Designing a nanobody against a CheY-like receiver domain

The target was a CheY-like receiver domain-containing protein from Owenweeksia hongkongensis, possibly represented by just one domain. The site was a strand and its surrounding helices and loops.

Target sequence: MTHNPPIKVLYVDDEPINTTLFKINFKKHFEVILSMSGEEALAKLEANEDIDVVVSDFKMPGLNGVEFIREANEKYGQRPSVILTGFDTNKDIEEAMQDGNVNALLHKPMDKEELIETVNKCYKNFHPSL

Starting nanobody: QVQLVESGGGSAQPGGSLRLSCAVSGSDDEIDYMGWFRQAPGKQRELVARILIKKDTTNYADSVKGRFTISRDNGWNTVYLQSNSLKPEDSAVYYCNVAFYDKKKRVSILYWGQGTQVTVSS

A model of the two together, with the target as the first chain:
Amino acid sequence: MTHNPPIKVLYVDDEPINTTLFKINFKKHFEVILSMSGEEALAKLEANEDIDVVVSDFKMPGLNGVEFIREANEKYGQRPSVILTGFDTNKDIEEAMQDGNVNALLHKPMDKEELIETVNKCYKNFHPSL
Amino acid sequence: QVQLVESGGGSAQPGGSLRLSCAVSGSDDEIDYMGWFRQAPGKQRELVARILIKKDTTNYADSVKGRFTISRDNGWNTVYLQSNSLKPEDSAVYYCNVAFYDKKKRVSILYWGQGTQVTVSS
Repeated sequence: MTHNPPIKVLYVDDEPINTTLFKINFKKHFEVILSMSGEEALAKLEANEDIDVVVSDFKMPGLNGVEFIREANEKYGQRPSVILTGFDTNKDIEEAMQDGNVNALLHKPMDKEELIETVNKCYKNFHPSL
Repeated sequence: QVQLVESGGGSAQPGGSLRLSCAVSGSDDEIDYMGWFRQAPGKQRELVARILIKKDTTNYADSVKGRFTISRDNGWNTVYLQSNSLKPEDSAVYYCNVAFYDKKKRVSILYWGQGTQVTVSS
């Protein structure tokens, strides 16, 4: 546990095995909330005003990760958001970083220590007075 | 460790000027872009100006076009915002940001400074 209280992370991924693995791998480092879709994640943000960081897969049915994050920021305010992608280049992700909606991009396969470091950096850099 | 330090904020009269600076240190990673955002009380952060490094192009918010100019030094260590013809609605905390790409780790991270206050009297 790197923070007290721990950073509260919303993890969004439409594949159940990935959400389970995320919880197992990161529950000792973060307080983890899971979602299976962008739509479910929006409901979680509405219900949990204290979510610190969003980590989302990009490619999901319905709302993709960028669409979800932009809607989340518009409806529920801005917070650091991280996109996970298996693709080398995507204009939508680049534009979302350039407009400040996406704060970090990690390419899959996800390394545990790189994700922990990225979340911590995004949290610290987004909330410098905290 | 990456550090972004803004300076040059303060008070101005309508029609006045301020020059904001942002010193960037702590990384040898590739810079994708540098920019300025602002946040007024009760509002979300909004883009003011940015430089796309590889394309060597600039973008400005419509509200500041013709009044503000973004620039950088030759060493790529400092980004500036020359803010002319200031209006009360320009009052906000101004943040610089920089996007770094770590090619080895394949991670892109956007870093924000701590902000500098600009107050234009009404």

All structures were modeled, and every statement about binding is a prediction rather than a measurement. Numbering is sequential along each chain, not an antibody scheme.

Initially, the binder's CDR3 paired backbone to backbone with the target, Arg106, Ser108 and Leu110 bonding to target His107, Leu105 and Asn103. Binder Tyr33, Arg50 and Leu52 gathered around target Gln98. Each variant was made from the parent sequence, meaning the best binder so far.

The first variant was Val107Thr, at a CDR3 valine resting against target Leu106. Predicted binding was essentially unchanged, and the parent sequence stayed. Threonine kept the contact, probably because it has nearly the shape of valine.

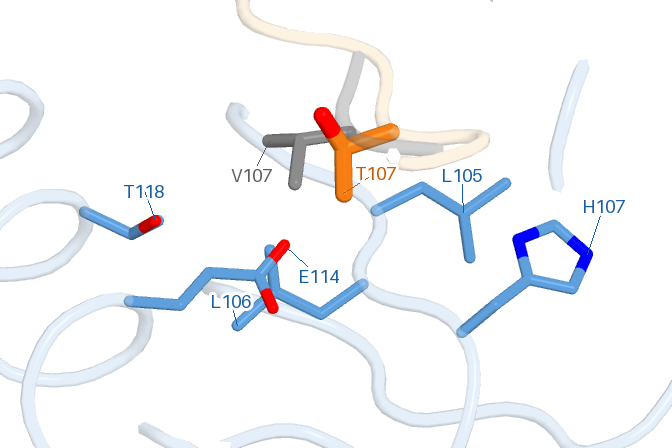
Val107Thr, with the old side chain gray, the new one orange, and target residues including Leu106 and Glu114 blue. These views use one predicted model apiece and draw its polar contacts as dashes; the text counts only contacts that most of the models share.

Tyr33Phe removed the hydroxyl from a CDR1 tyrosine that touched target Gln98 and hydrogen-bonded to the backbone of target Met97. This was a predicted gain and became the parent sequence. Phenylalanine lay against both residues, suggesting that nonpolar contact was worth more here than the hydrogen bond.

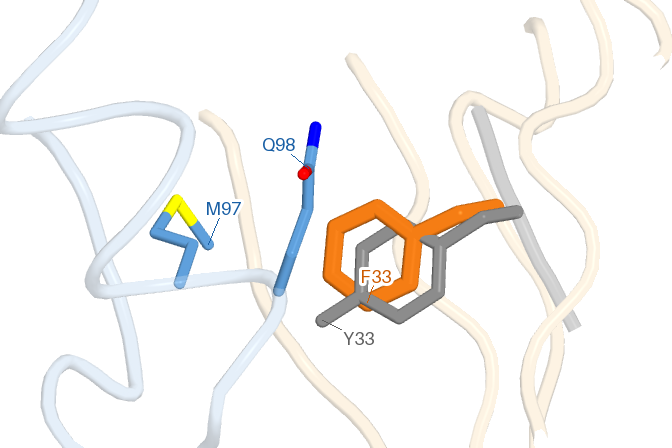
Tyr33Phe beside target Met97 and Gln98.

Val107Ile + Leu110Val + Tyr111Phe changed CDR3 residues that touched target Leu106, Asn103 and Asn125, respectively. The combination was predicted to stabilize the complex and was carried forward. Those contacts persisted, while Ile107 also reached target Glu114, Val110 target Met97, and Phe111 target Lys121. The nonpolar side chains may have fitted better, though no single edit can be credited.

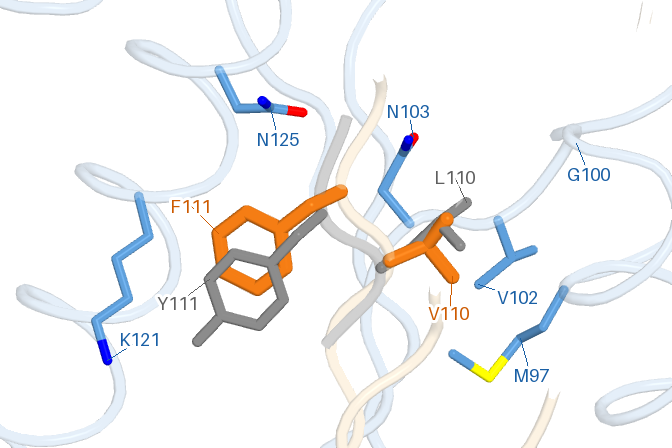
Leu110Val and Tyr111Phe near target Met97, Asn103, Lys121 and Asn125.

Phe33Tyr + Ser108Gly + Phe111Tyr altered the ring against target Met97 and Gln98, the serine against target Met97 and Leu105, and the ring against target Lys121 and Asn125. A large predicted loss followed, and the edits were dropped. The binder could not be placed reliably. Both tyrosines had been present at the start, so suspicion falls on glycine, whose flexibility could loosen the paired strand, but it was not tested alone.

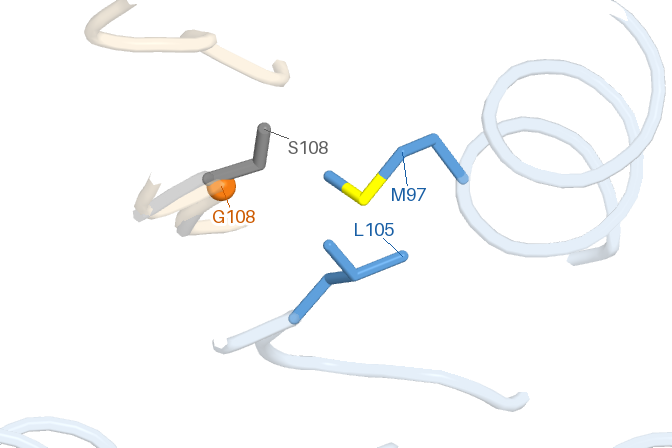
Ser108Gly with target Met97 and Leu105.

Ser108Arg lengthened that same side chain next to target Met97. The prediction hardly moved, leaving the parent sequence in place. Arginine retained the backbone bond to target Leu105 and now leaned on that residue too. The backbone pairing seemed to matter more than the added contact.

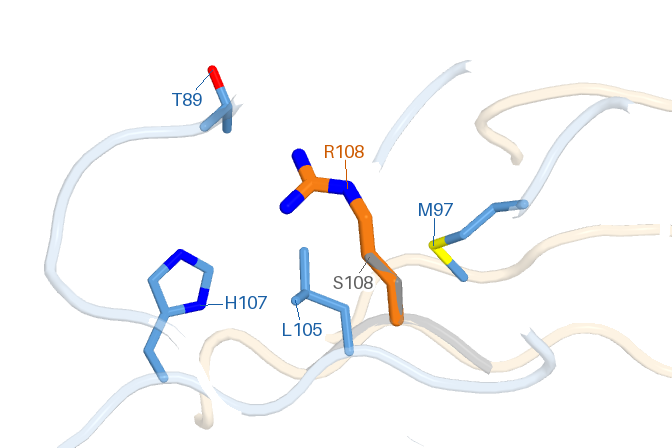
Ser108Arg among target Thr89, Met97, Leu105 and His107.

Leu52Ser + Arg106Ser + Phe111Ser replaced a CDR2 leucine touching target Gln98, an arginine engaging target Asp88 and His107, and the ring by target Lys121 and Asn125. The variant was predicted to destabilize the complex greatly and was discarded. No trustworthy arrangement emerged. Serines presumably could not replace the lost nonpolar surface or the salt bridge to target Asp88.

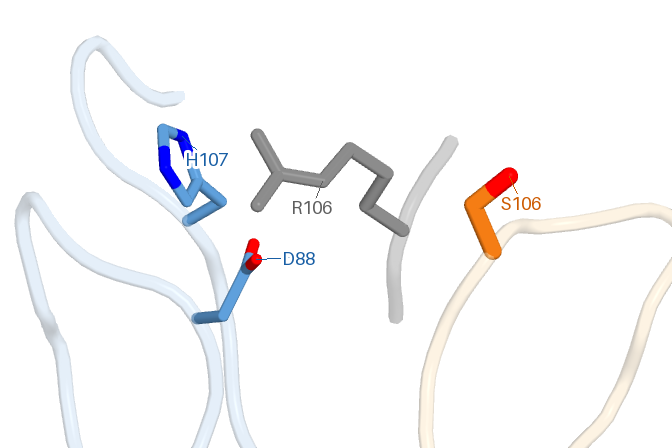
Arg106Ser near target Asp88 and His107.

In Asp32Leu + Tyr101Arg + Lys105Asp, the first two residues, in CDR1 and CDR3, had no persistent target contact, while the lysine touched target Glu114 and formed a salt bridge with target Glu117. The result was a predicted gain and a new parent sequence. Leu32 and Arg101 also lacked lasting contacts, and Asp105 only grazed target His107. The unedited binder Arg106, however, left target Asp88, bonded to the backbone of target His107 and Pro109, and paired with target Glu114. That rearrangement may explain the gain, but which edit prompted it is unclear.

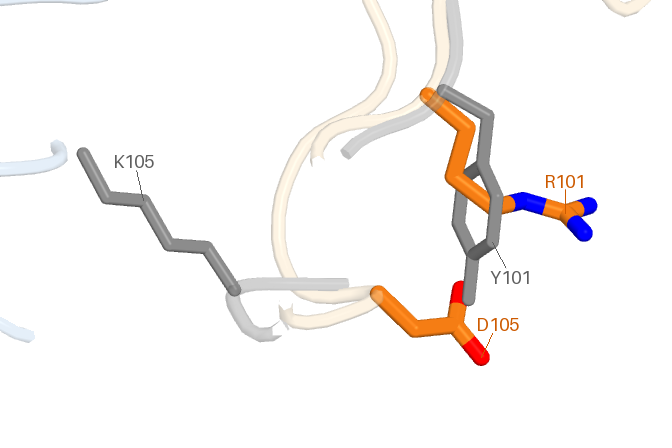
Lys105Asp and Tyr101Arg, with the old binder laid onto the new pose and no target residue close enough to draw.

Arg50Thr + Leu52Gln + Phe111Ser changed both CDR2 residues against target Gln98 and the ring against target Asn125. The predicted loss was large, so the parent sequence stood. Without a dependable model of the complex, one can only infer that these polar replacements covered the two patches poorly.

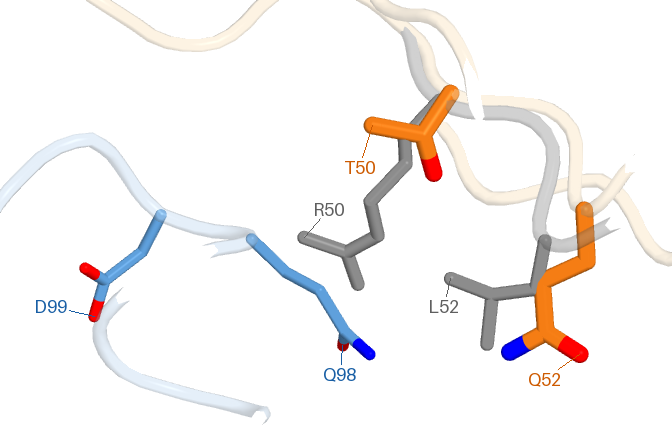
Arg50Thr and Leu52Gln laid onto the earlier pose, near target Gln98 and Asp99.

Phe33Met + Ser108Asn + Ile109Val edited two residues adjoining target Met97 and a CDR3 isoleucine touching target Thr118. Predicted to destabilize the complex severely, the set was not kept. Its binding geometry was uncertain, although losing the flat ring and shortening the isoleucine could both have weakened packing.

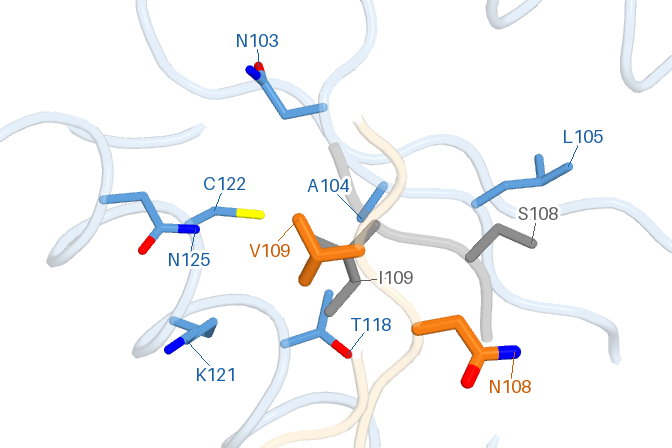
Ser108Asn and Ile109Val near target Ala104, Leu105, Thr118 and Cys122.

Phe33Trp + Arg50Pro + Arg106Gly replaced two neighbors of target Gln98 and the arginine holding target His107, Pro109 and Glu114. It brought a large predicted loss and was set aside. The model settled on no convincing complex. Proline may have distorted the binder's strand, tryptophan may have been too bulky, and glycine could supply no salt bridge.

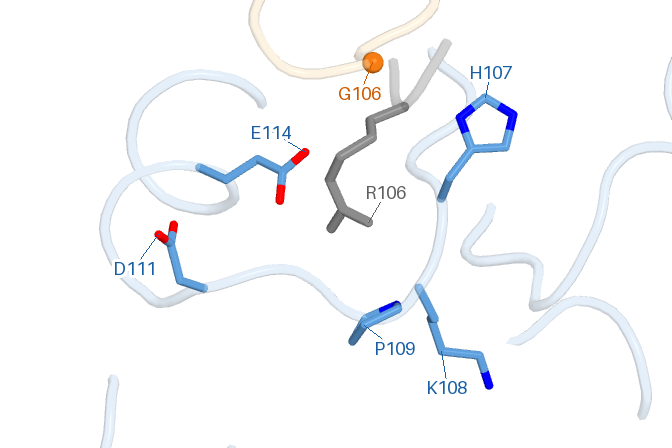
Arg106Gly near target His107, Pro109 and Glu114.

Asp105Gly + Ser108Tyr + Val110Ile changed the aspartate grazing target His107 and the residues paired with target Leu105 and Asn103. This variant was predicted to destabilize the complex, and the parent sequence remained. Gly105 still brushed target His107, Tyr108 lay against target Met97, Leu105 and His107, and Ile110 reached target Met97. Elsewhere, binder Leu52 and Ile109 lost target Gln98 and Thr118. The bulky ring or the flexible glycine may have shifted the binder.

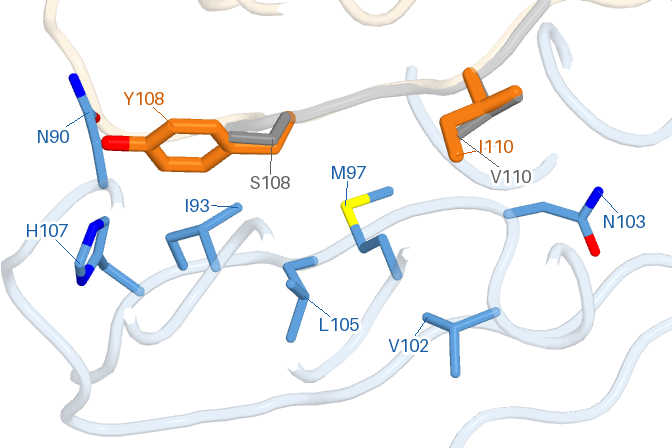
Ser108Tyr and Val110Ile with target Met97, Asn103, Leu105 and His107.

Val110Ile alone enlarged the valine against target Asn103. It was neutral in the prediction and was not adopted. Isoleucine preserved the backbone pairing and added contact with target Met97, so it probably had not caused the preceding loss by itself.

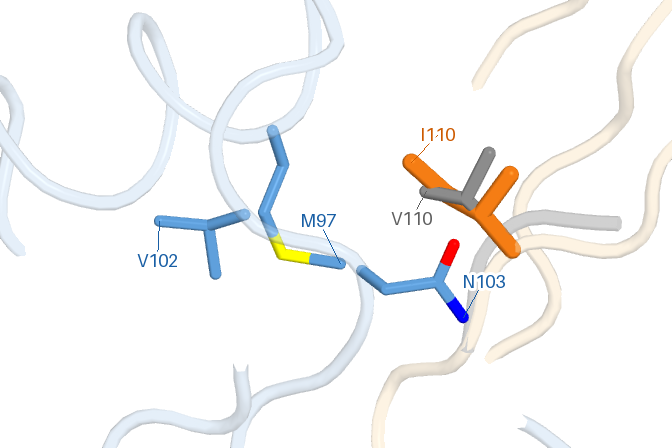
Val110Ile beside target Met97, Val102 and Asn103.

Ser108Asn alone revisited the serine by target Met97 and Leu105. There was no appreciable predicted gain or loss, and serine stayed. Like arginine, asparagine kept the backbone bond and added contact with target Leu105. Its earlier combination therefore likely suffered from Phe33Met, Ile109Val or an interplay among the edits.

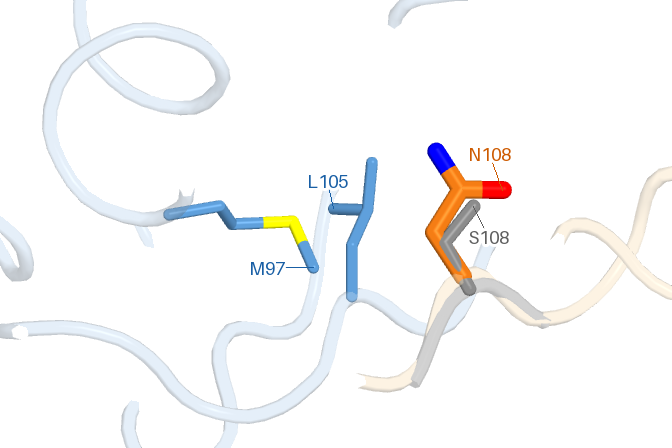
Ser108Asn with target Met97 and Leu105.

Phe33Asp + Arg50Lys + Arg106Tyr altered two residues around target Gln98 and the salt-bridge partner of target Glu114. A steep predicted loss ruled it out. Its contacts could not be assigned with confidence, but a carboxylate would plausibly suit target Met97 poorly, and tyrosine lacks arginine's charge.

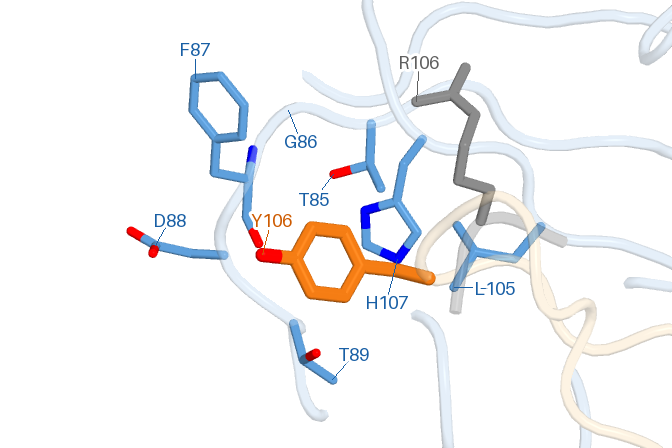
Arg106Tyr laid onto the earlier pose, near target Phe87, Asp88 and His107.

Leu52Val + Arg106Ile + Phe111Ser shortened side chains that met target Gln98, Glu114 and Asn125, respectively. It was predicted to destabilize the complex strongly and was rejected. The binder's position was left undetermined, perhaps because the arginine's polar bonds and the ring's packing disappeared together.

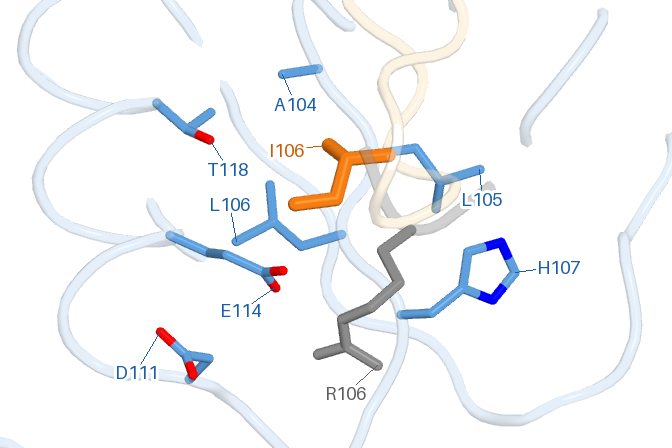
Arg106Ile laid onto the earlier pose, near target Leu106, His107 and Glu114.

The best design overall was Asp32Leu + Tyr33Phe + Tyr101Arg + Lys105Asp + Val107Ile + Leu110Val + Tyr111Phe, a large predicted gain over the start with a confidently modeled interface.

Final sequence: QVQLVESGGGSAQPGGSLRLSCAVSGSDDEILFMGWFRQAPGKQRELVARILIKKDTTNYADSVKGRFTISRDNGWNTVYLQSNSLKPEDSAVYYCNVAFRDKKDRISIVFWGQGTQVTVSS

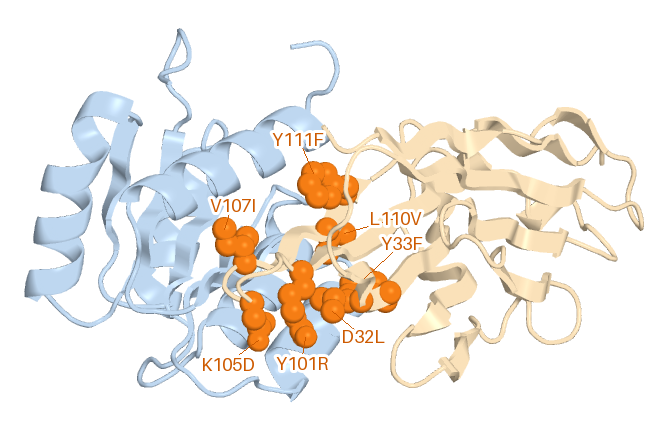
The final complex, with the target pale blue, the binder pale orange, and side chains that differ from the start as orange spheres.

For this target, the predictions favor a CDR3 whose positions 106, 108 and 110 pair with the backbone of target His107, Leu105 and Asn103. Along that binder strand they favor arginine at 106 to reach target Glu114, branched nonpolar residues at 107, 109 and 110, and phenylalanine at 111 against target Asn125. Serine, asparagine and arginine serve about equally at 108. Around target Met97 and Gln98, they favor binder Phe33, the only gain traced to a single edit, alongside Arg50 and Leu52. They argue against glycine in the paired strand, serine at 111, and replacing several of these contact residues at once, though those warnings all come from combined edits.